# Nanobody mutations against a Bacteroidota DUF433 domain-containing protein

Target sequence: MKSVILIQVMSNQLLTISPEVLGGTPVFFNTRVPVKNLFDYLKGGDSLKDFLTDFPSVSKEQALKVLSLAENILTINPANEAAA

Starting nanobody (VHH): DVQLVESGGGLVQPGGSLRLSCAYSGSTSSILAMDWYRQAPGKERELVAGIHIQRRGYADSTNYADSVKGRFTISRDSAKNTVYLQMNSLKPEDTAVYYCNAVLDLRSGYDDYWGQGTQVTVSS

Folding the sequences together gives this model.
Amino acid sequence: MKSVILIQVMSNQLLTISPEVLGGTPVFFNTRVPVKNLFDYLKGGDSLKDFLTDFPSVSKEQALKVLSLAENILTINPANEAAA
Amino acid sequence: DVQLVESGGGLVQPGGSLRLSCAYSGSTSSILAMDWYRQAPGKERELVAGIHIQRRGYADSTNYADSVKGRFTISRDSAKNTVYLQMNSLKPEDTAVYYCNAVLDLRSGYDDYWGQGTQVTVSS
């Protein structure tokens, strides 16, 4: 299941995970910006706009897609996933 | 543009230590990450250690190749614009030319900058 989710994330062009890019750190697709940076900003009280200003290679659409993925994962009801 | 100057390479006996330095200068505010790579004769260049440089006071993060984990430490002194690779417990297989790399996130896209490399030789 975890491997299938990772493959689907990569095939949906959300993330790039390659040893040639920051040692395999997950980055936004076709960028070298770690996805972790977005969450650091938000957890630290900085806005999505602040993040996009500081990392201009990441589009708003990419950031929102990553946030939506995280939302979907976190809002999955375990009972429903076990039935599916 | 960013300029990278490596130093600190040399000849050392097995079990010894060296500290490599990479001084960076120029348009450094766009640097996203700094990495150390190495290339031994007849081998492909490989990542050794990396440091992801955060902004706004968020903590840097580091990563290491399995072959050097526990022996090498990457660190940064932002006041000196320098990244270090502390190499302890050196082995003959660590012999290589070590390259510093900087990754920049620019409005026009990404740029990679490389130093000229510094030779590390581990031999008795």

The site comprised helical target residues N37, D40, Y41, G44, D50 and D54, along with loop residues L22, G23, N30–P34, G45, D46 and F55–S57. The binder's CDR2 faced the acidic helical region, while CDR1 and CDR3 met the loops around target R32 and F55–S57.

All structures and effects described here are unverified predictions from a structural model. Numbering is sequential along each chain rather than by an antibody scheme. Mutations refer to the binder, and each design was compared with the parent sequence, the best obtained up to that point.

## A33M + R56P + Y58V

The modeling suggested that A33M + R56P + Y58V loosened binding. In the parent sequence, CDR2 residue R56 formed salt bridges with target D46 and D54, and Y58 lay against target D40, Y41 and G44. Proline and valine lack that charge and aromatic surface, while methionine enlarged a CDR1 residue that had only grazed target L22. No reliable complex emerged to separate these effects.

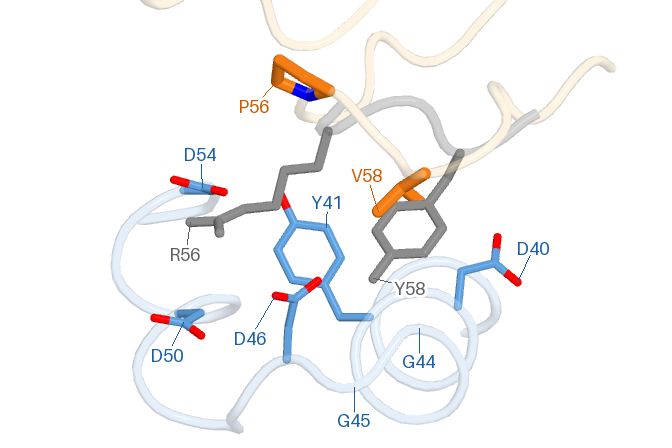
Y58V and R56P near target D40, Y41, D46 and D54, with old side chains in gray, new ones in orange and target residues in blue. Here and below, any dashes link polar atoms that lie close in one sampled model; some don't hold up in repeat predictions, and the text doesn't count them.

## Y58W + R107Y + Y110D

Predicted binding under Y58W + R107Y + Y110D was impaired. The mutations removed the Y58 hydroxyl near target D46, replaced a CDR3 arginine resting on target P56, and eliminated the Y110 ring that covered target T31, R32 and S57. The binder's placement was too uncertain to show which loss mattered.

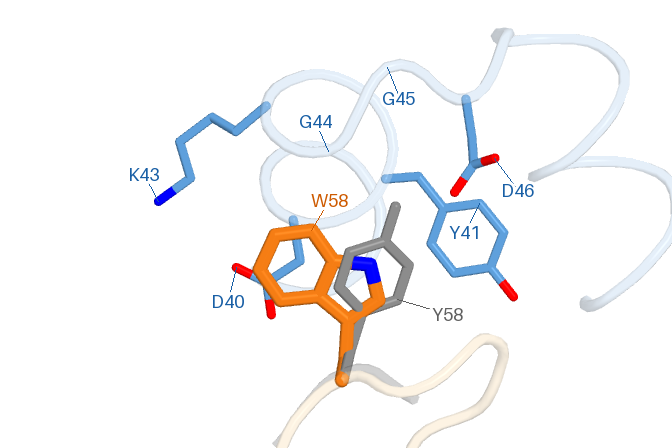
Y58W near target D40, Y41, G44 and D46.

## A33D

For A33D, the computed call was much better binding. Where the CDR1 alanine had only brushed target L22, aspartate packed against it and formed a salt bridge with target R32. Binder D112 lost its own bridge to that arginine, and framework N63 gained contact with target L22 and G23. A short acidic side chain apparently suited the spot, and this design became the parent sequence.

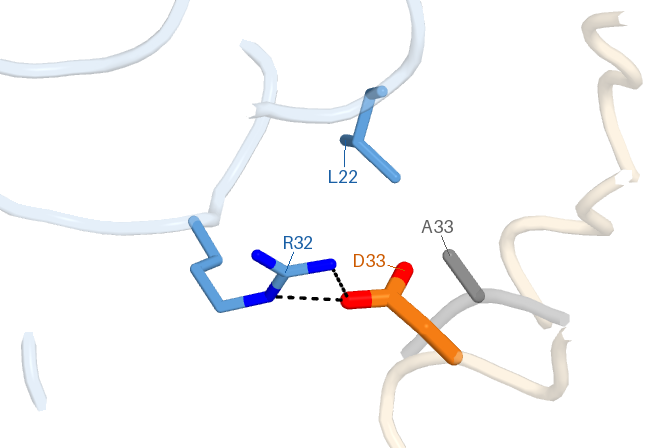
A33D beside target L22 and R32.

## L32F

L32F, compared with the parent sequence, produced looser predicted binding. Phenylalanine at this CDR1 position touched target R32, V33 and F55, just as leucine had. The contacts did not explain the decline, although the rigid ring may have fitted less well.

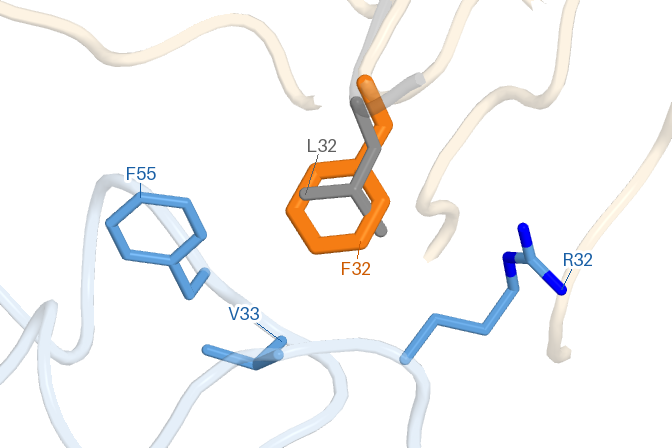
L32F among target R32, V33 and F55.

## Q54A + Y58R + D105S

When Q54A + Y58R + D105S was introduced, the predicted verdict was severe impairment. Binder Q54 had hydrogen-bonded to target N37 and D40, Y58 to target D40 and D46, and CDR3 residue D105 to target S57. Altering these polar anchors together left no dependable model of the complex, and none could be singled out.

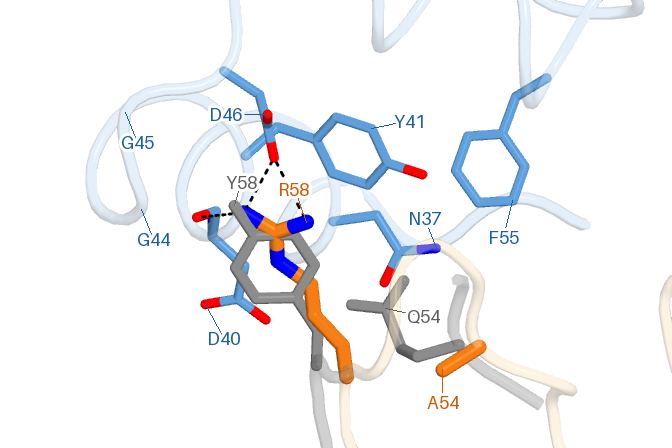
Y58R and Q54A near target N37, D40, Y41 and D46.

## L32W

L32W fell far below the parent sequence in predicted binding. Tryptophan gave up leucine's contacts with target R32 and V33 and lay against target D54 and F55, while binder R55 lost its packing on target F55. The indole was probably too large for the space leucine had occupied.

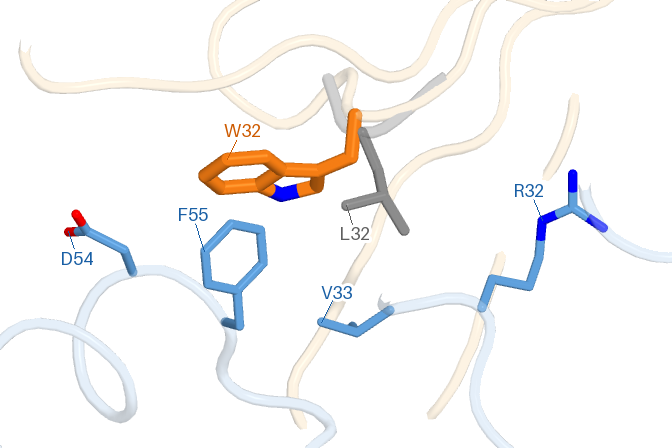
L32W near target R32, V33, D54 and F55.

## D33E + D35E + Y58M

The modeled complex suggested that D33E + D35E + Y58M greatly loosened binding. Both lengthened CDR1 acids kept their salt bridges to target R32, but E33 no longer packed against target L22. M58 still touched target D40 and Y41 but lost tyrosine's hydrogen bonds and its contact with target G44. Binder Q54 also lost its bond to target D40. Preserving charge was evidently insufficient, although the mutations' shares were unresolved.

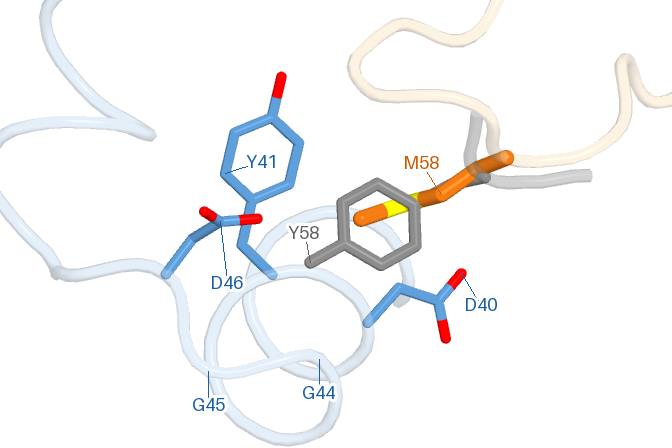
Y58M near target D40, Y41, G44 and D46.

## D35Q

Binding under D35Q was predicted to improve. The salt bridge from this CDR1 position to target R32 became a hydrogen bond, and binder H52 gained packing against target N37. With binder D33 already paired to the arginine, a neutral amide may have eased the crowding of negative charge. The design became the parent sequence.

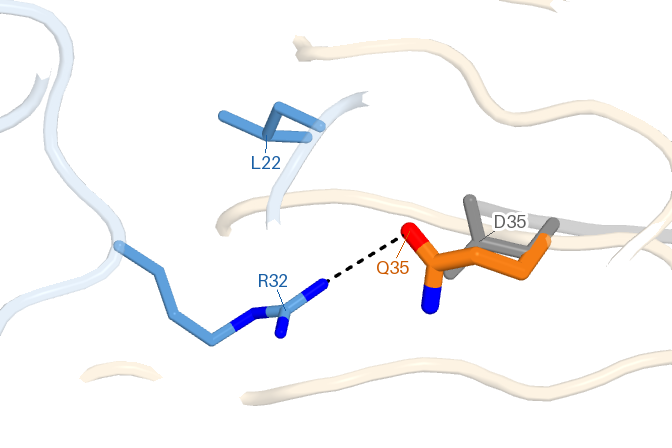
D35Q near target L22 and R32.

## H52W

For H52W, the computed call was much worse binding. Tryptophan retained this CDR2 residue's packing against target L22 and P34 but lost both the hydrogen bond and the packing to target N37. New contacts from binder R55 and D105 did not compensate, suggesting that the position suited a compact polar ring.

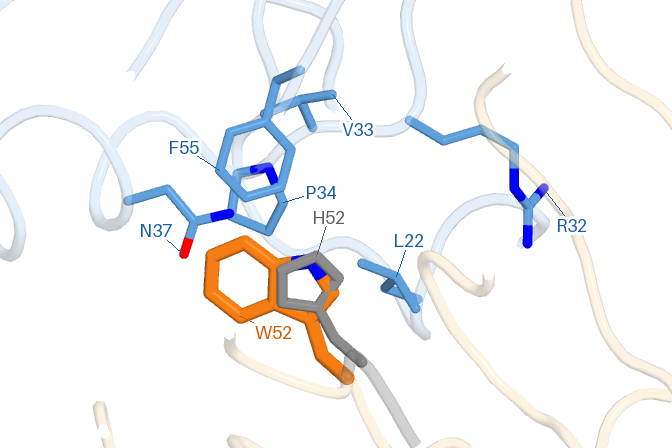
H52W among target L22, P34 and N37.

## S108G

S108G produced predicted binding about equivalent to that of the parent sequence. Neither serine nor glycine at this CDR3 position made lasting contact with the target, consistent with the neutral result. The mutation was not retained at this step.

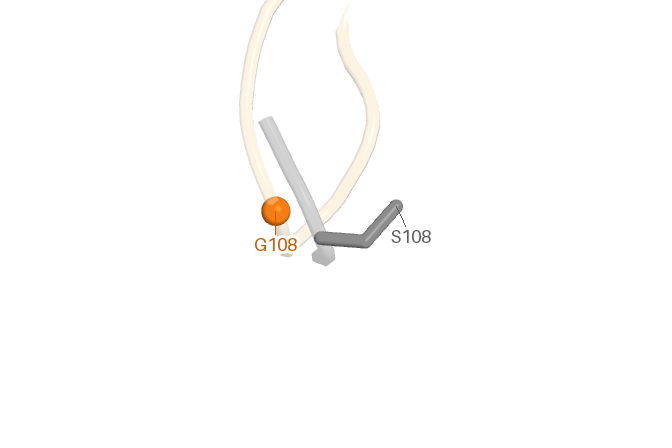
S108G, with no target residue close enough to be drawn.

## L32Y

With L32Y introduced, the predicted verdict was impairment. Tyrosine kept contact with target V33 and F55 but not with target R32. Binder H52 lost packing against target N37, and D105 lost packing against target P56 and its bond to the target S57 backbone. A third aromatic had thus underperformed leucine, pointing to limited room.

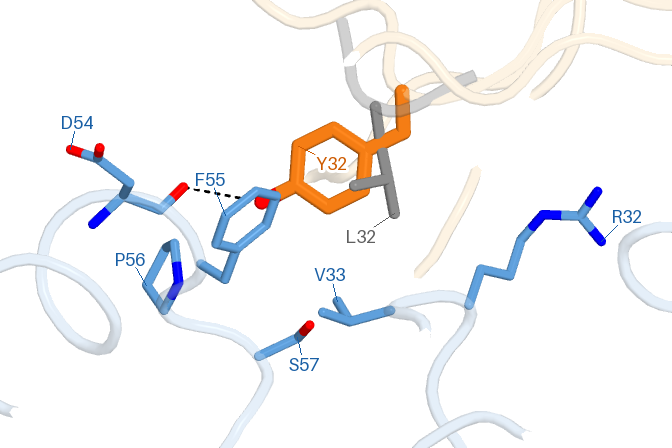
L32Y near target R32, V33 and F55.

## R55K

R55K roughly matched the parent sequence in predicted binding. The CDR2 lysine stayed against target D54 and hydrogen-bonded to its backbone, but lacked arginine's contact with target F55. Either long, basic side chain seemed acceptable here, and the parent sequence was kept.

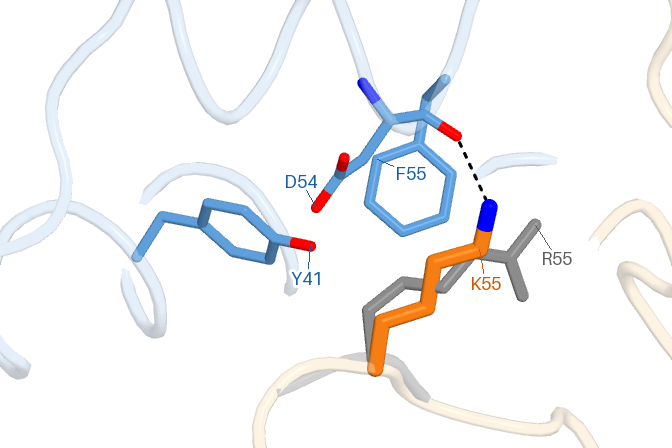
R55K near target Y41, D54 and F55.

## V103P

The modeled complex suggested that V103P loosened binding. Proline touched target R32 as valine had, but binder L32 lost contact with target R32 and V33, and D105 with target P56. Constraining the CDR3 backbone may have displaced these neighbors.

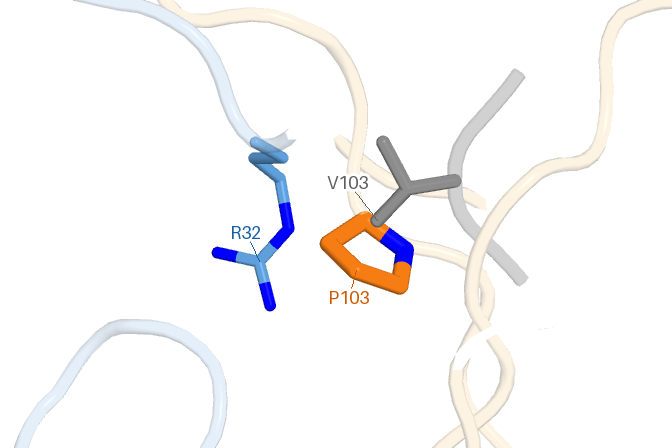
V103P beside target R32.

## L32N + S108G + Y110W

Predicted binding under L32N + S108G + Y110W was improved. N32 exchanged leucine's nonpolar packing for a hydrogen bond to the target R32 backbone. W110 lost tyrosine's bonds to that backbone and to target S57, but spread across target N30, T31 and R32. G108 only skimmed target P56 and S57, and binder D105 shifted its packing from target P56 to F55.

Because S108G alone had been neutral, the gain plausibly involved the other mutations, with asparagine taking over the backbone bond as tryptophan supplied a broader surface. Neither was tested alone. All three entered the parent sequence.

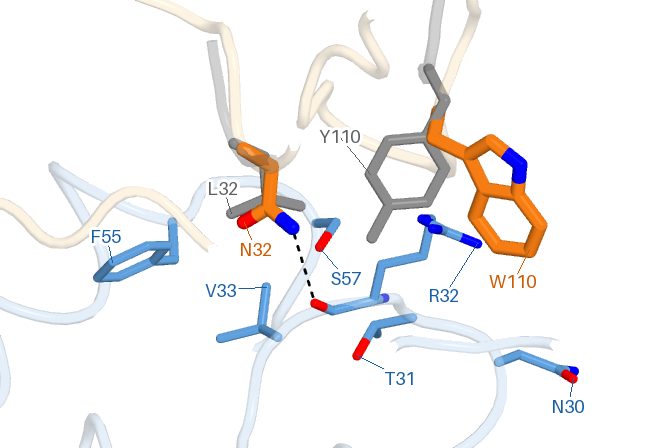
Y110W and L32N near target N30, T31, R32 and V33.

## R56G

For R56G, the computed call was worse binding. The CDR2 arginine had packed against target Y41 and formed salt bridges with target D46, D50 and D54. Glycine, with no side chain to reach into this acidic cluster, made only glancing contact with target Y41 and D54.

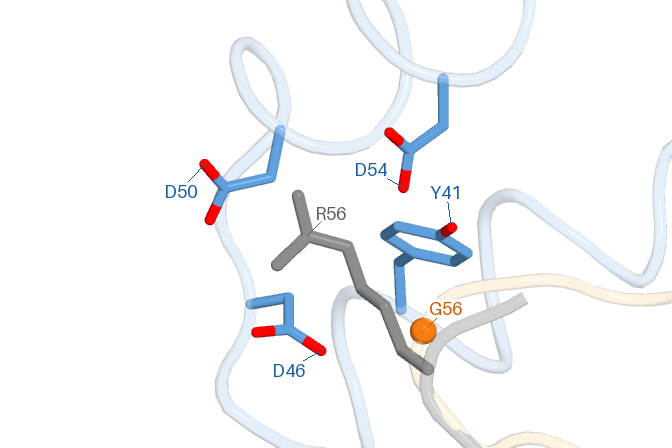
R56G near target Y41, D46, D50 and D54.

## R56S

R56S likewise produced looser predicted binding than the parent sequence. Serine replaced none of arginine's interactions and had no persistent target contact. Together with the glycine result, this suggested a need for length and positive charge that a small polar group could not meet.

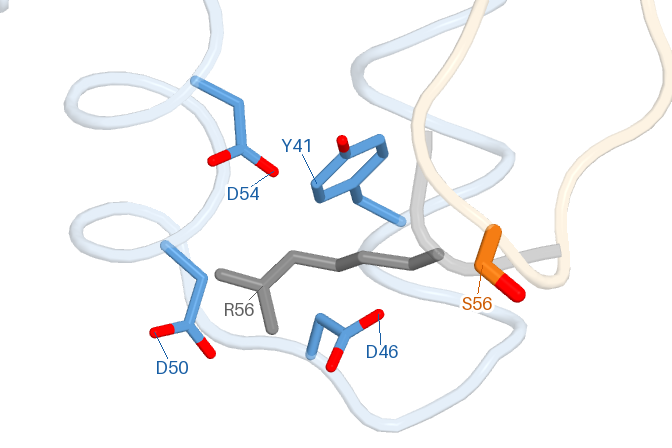
R56S near target Y41, D46, D50 and D54.

## D33A + Q35D + H52M

When D33A + Q35D + H52M was introduced, the predicted verdict was impairment. A33 lost the salt bridge to target R32, and D35 formed none in its place. M52 packed against target L22, T25 and P34 but lacked histidine's hydrogen bond to target N37. New hydrogen bonds to the target backbone elsewhere did not make up the difference. The decline was consistent with reversing two earlier gains, though methionine's role was not isolated.

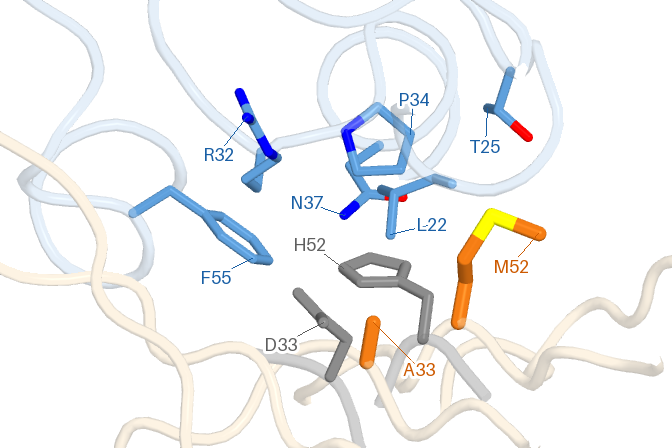
H52M and D33A near target L22, T25, R32, P34 and N37.

## N32Y + L106I + G108M

N32Y + L106I + G108M fell far short of the parent sequence in predicted binding. Y32 traded asparagine's backbone hydrogen bond for packing against target R32, V33 and F55, while binder Q54 and R55 lost packing against target N37 and F55, respectively. In CDR3, I106 formed a main-chain hydrogen bond with target S57, and M108 remained peripheral. Earlier aromatic results made Y32 a plausible, but unconfirmed, cause.

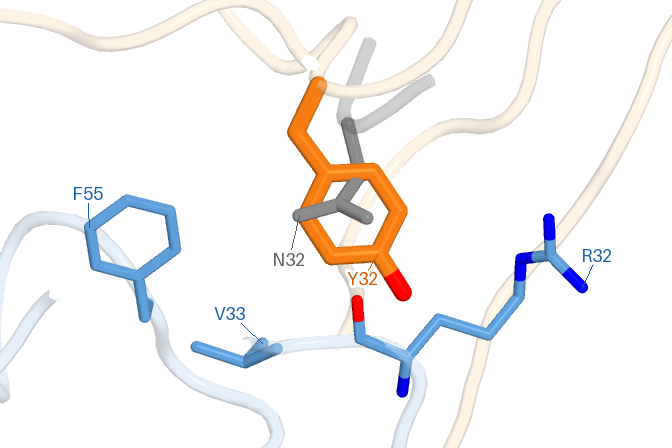
N32Y among target R32, V33 and F55.

## L106I

The modeled complex suggested that L106I left binding essentially unchanged. Both isomers made only marginal contact with target P56 and S57, and binder H52 regained packing against target N37 without evident benefit. L106I alone was therefore unlikely to explain the preceding decline. It was not retained.

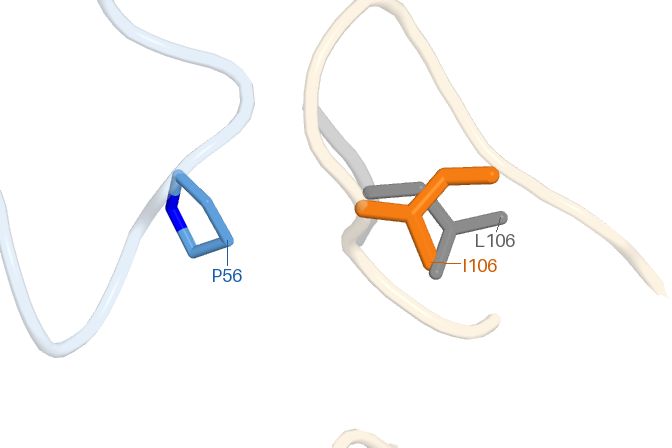
L106I near target P56.

## Final design

The best design carried L32N + A33D + D35Q + S108G + Y110W. It had a confidently modeled interface and was predicted to bind far better than the starting nanobody.

Final sequence: DVQLVESGGGLVQPGGSLRLSCAYSGSTSSINDMQWYRQAPGKERELVAGIHIQRRGYADSTNYADSVKGRFTISRDSAKNTVYLQMNSLKPEDTAVYYCNAVLDLRGGWDDYWGQGTQVTVSS

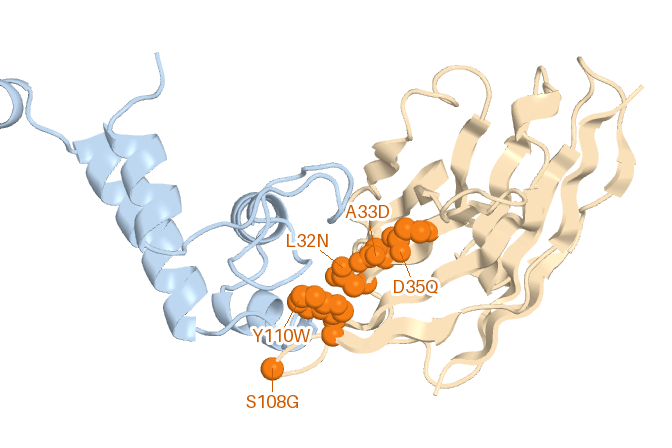
The final complex, with the target in pale blue, the binder in pale orange and side chains that differ from the start as orange spheres.

## What the predictions favored

Around target R32, the predictions favored a short acid at binder position 33, a neutral amide at 35, and valine over proline at 103. Asparagine at binder 32 and tryptophan at 110 were favored as part of a combination, one bonding to the target backbone and the other covering target N30–R32.

On the helical side, they favored a long, basic residue at binder 56 for target D46, D50 and D54, and a compact hydrogen-bonding ring at 52 for target N37. Binder Q54, Y58 and D105 supplied further polar anchors, with Y58 also packing against target D40, Y41 and G44. Every design that replaced these three fared worse, although each carried several mutations. Binder 55 accepted arginine or lysine, and the peripheral positions 106 and 108 tolerated modest changes.

The changes to avoid, by these predictions, were aromatics at binder 32, tryptophan at 52, small uncharged residues at 56 and proline at 103.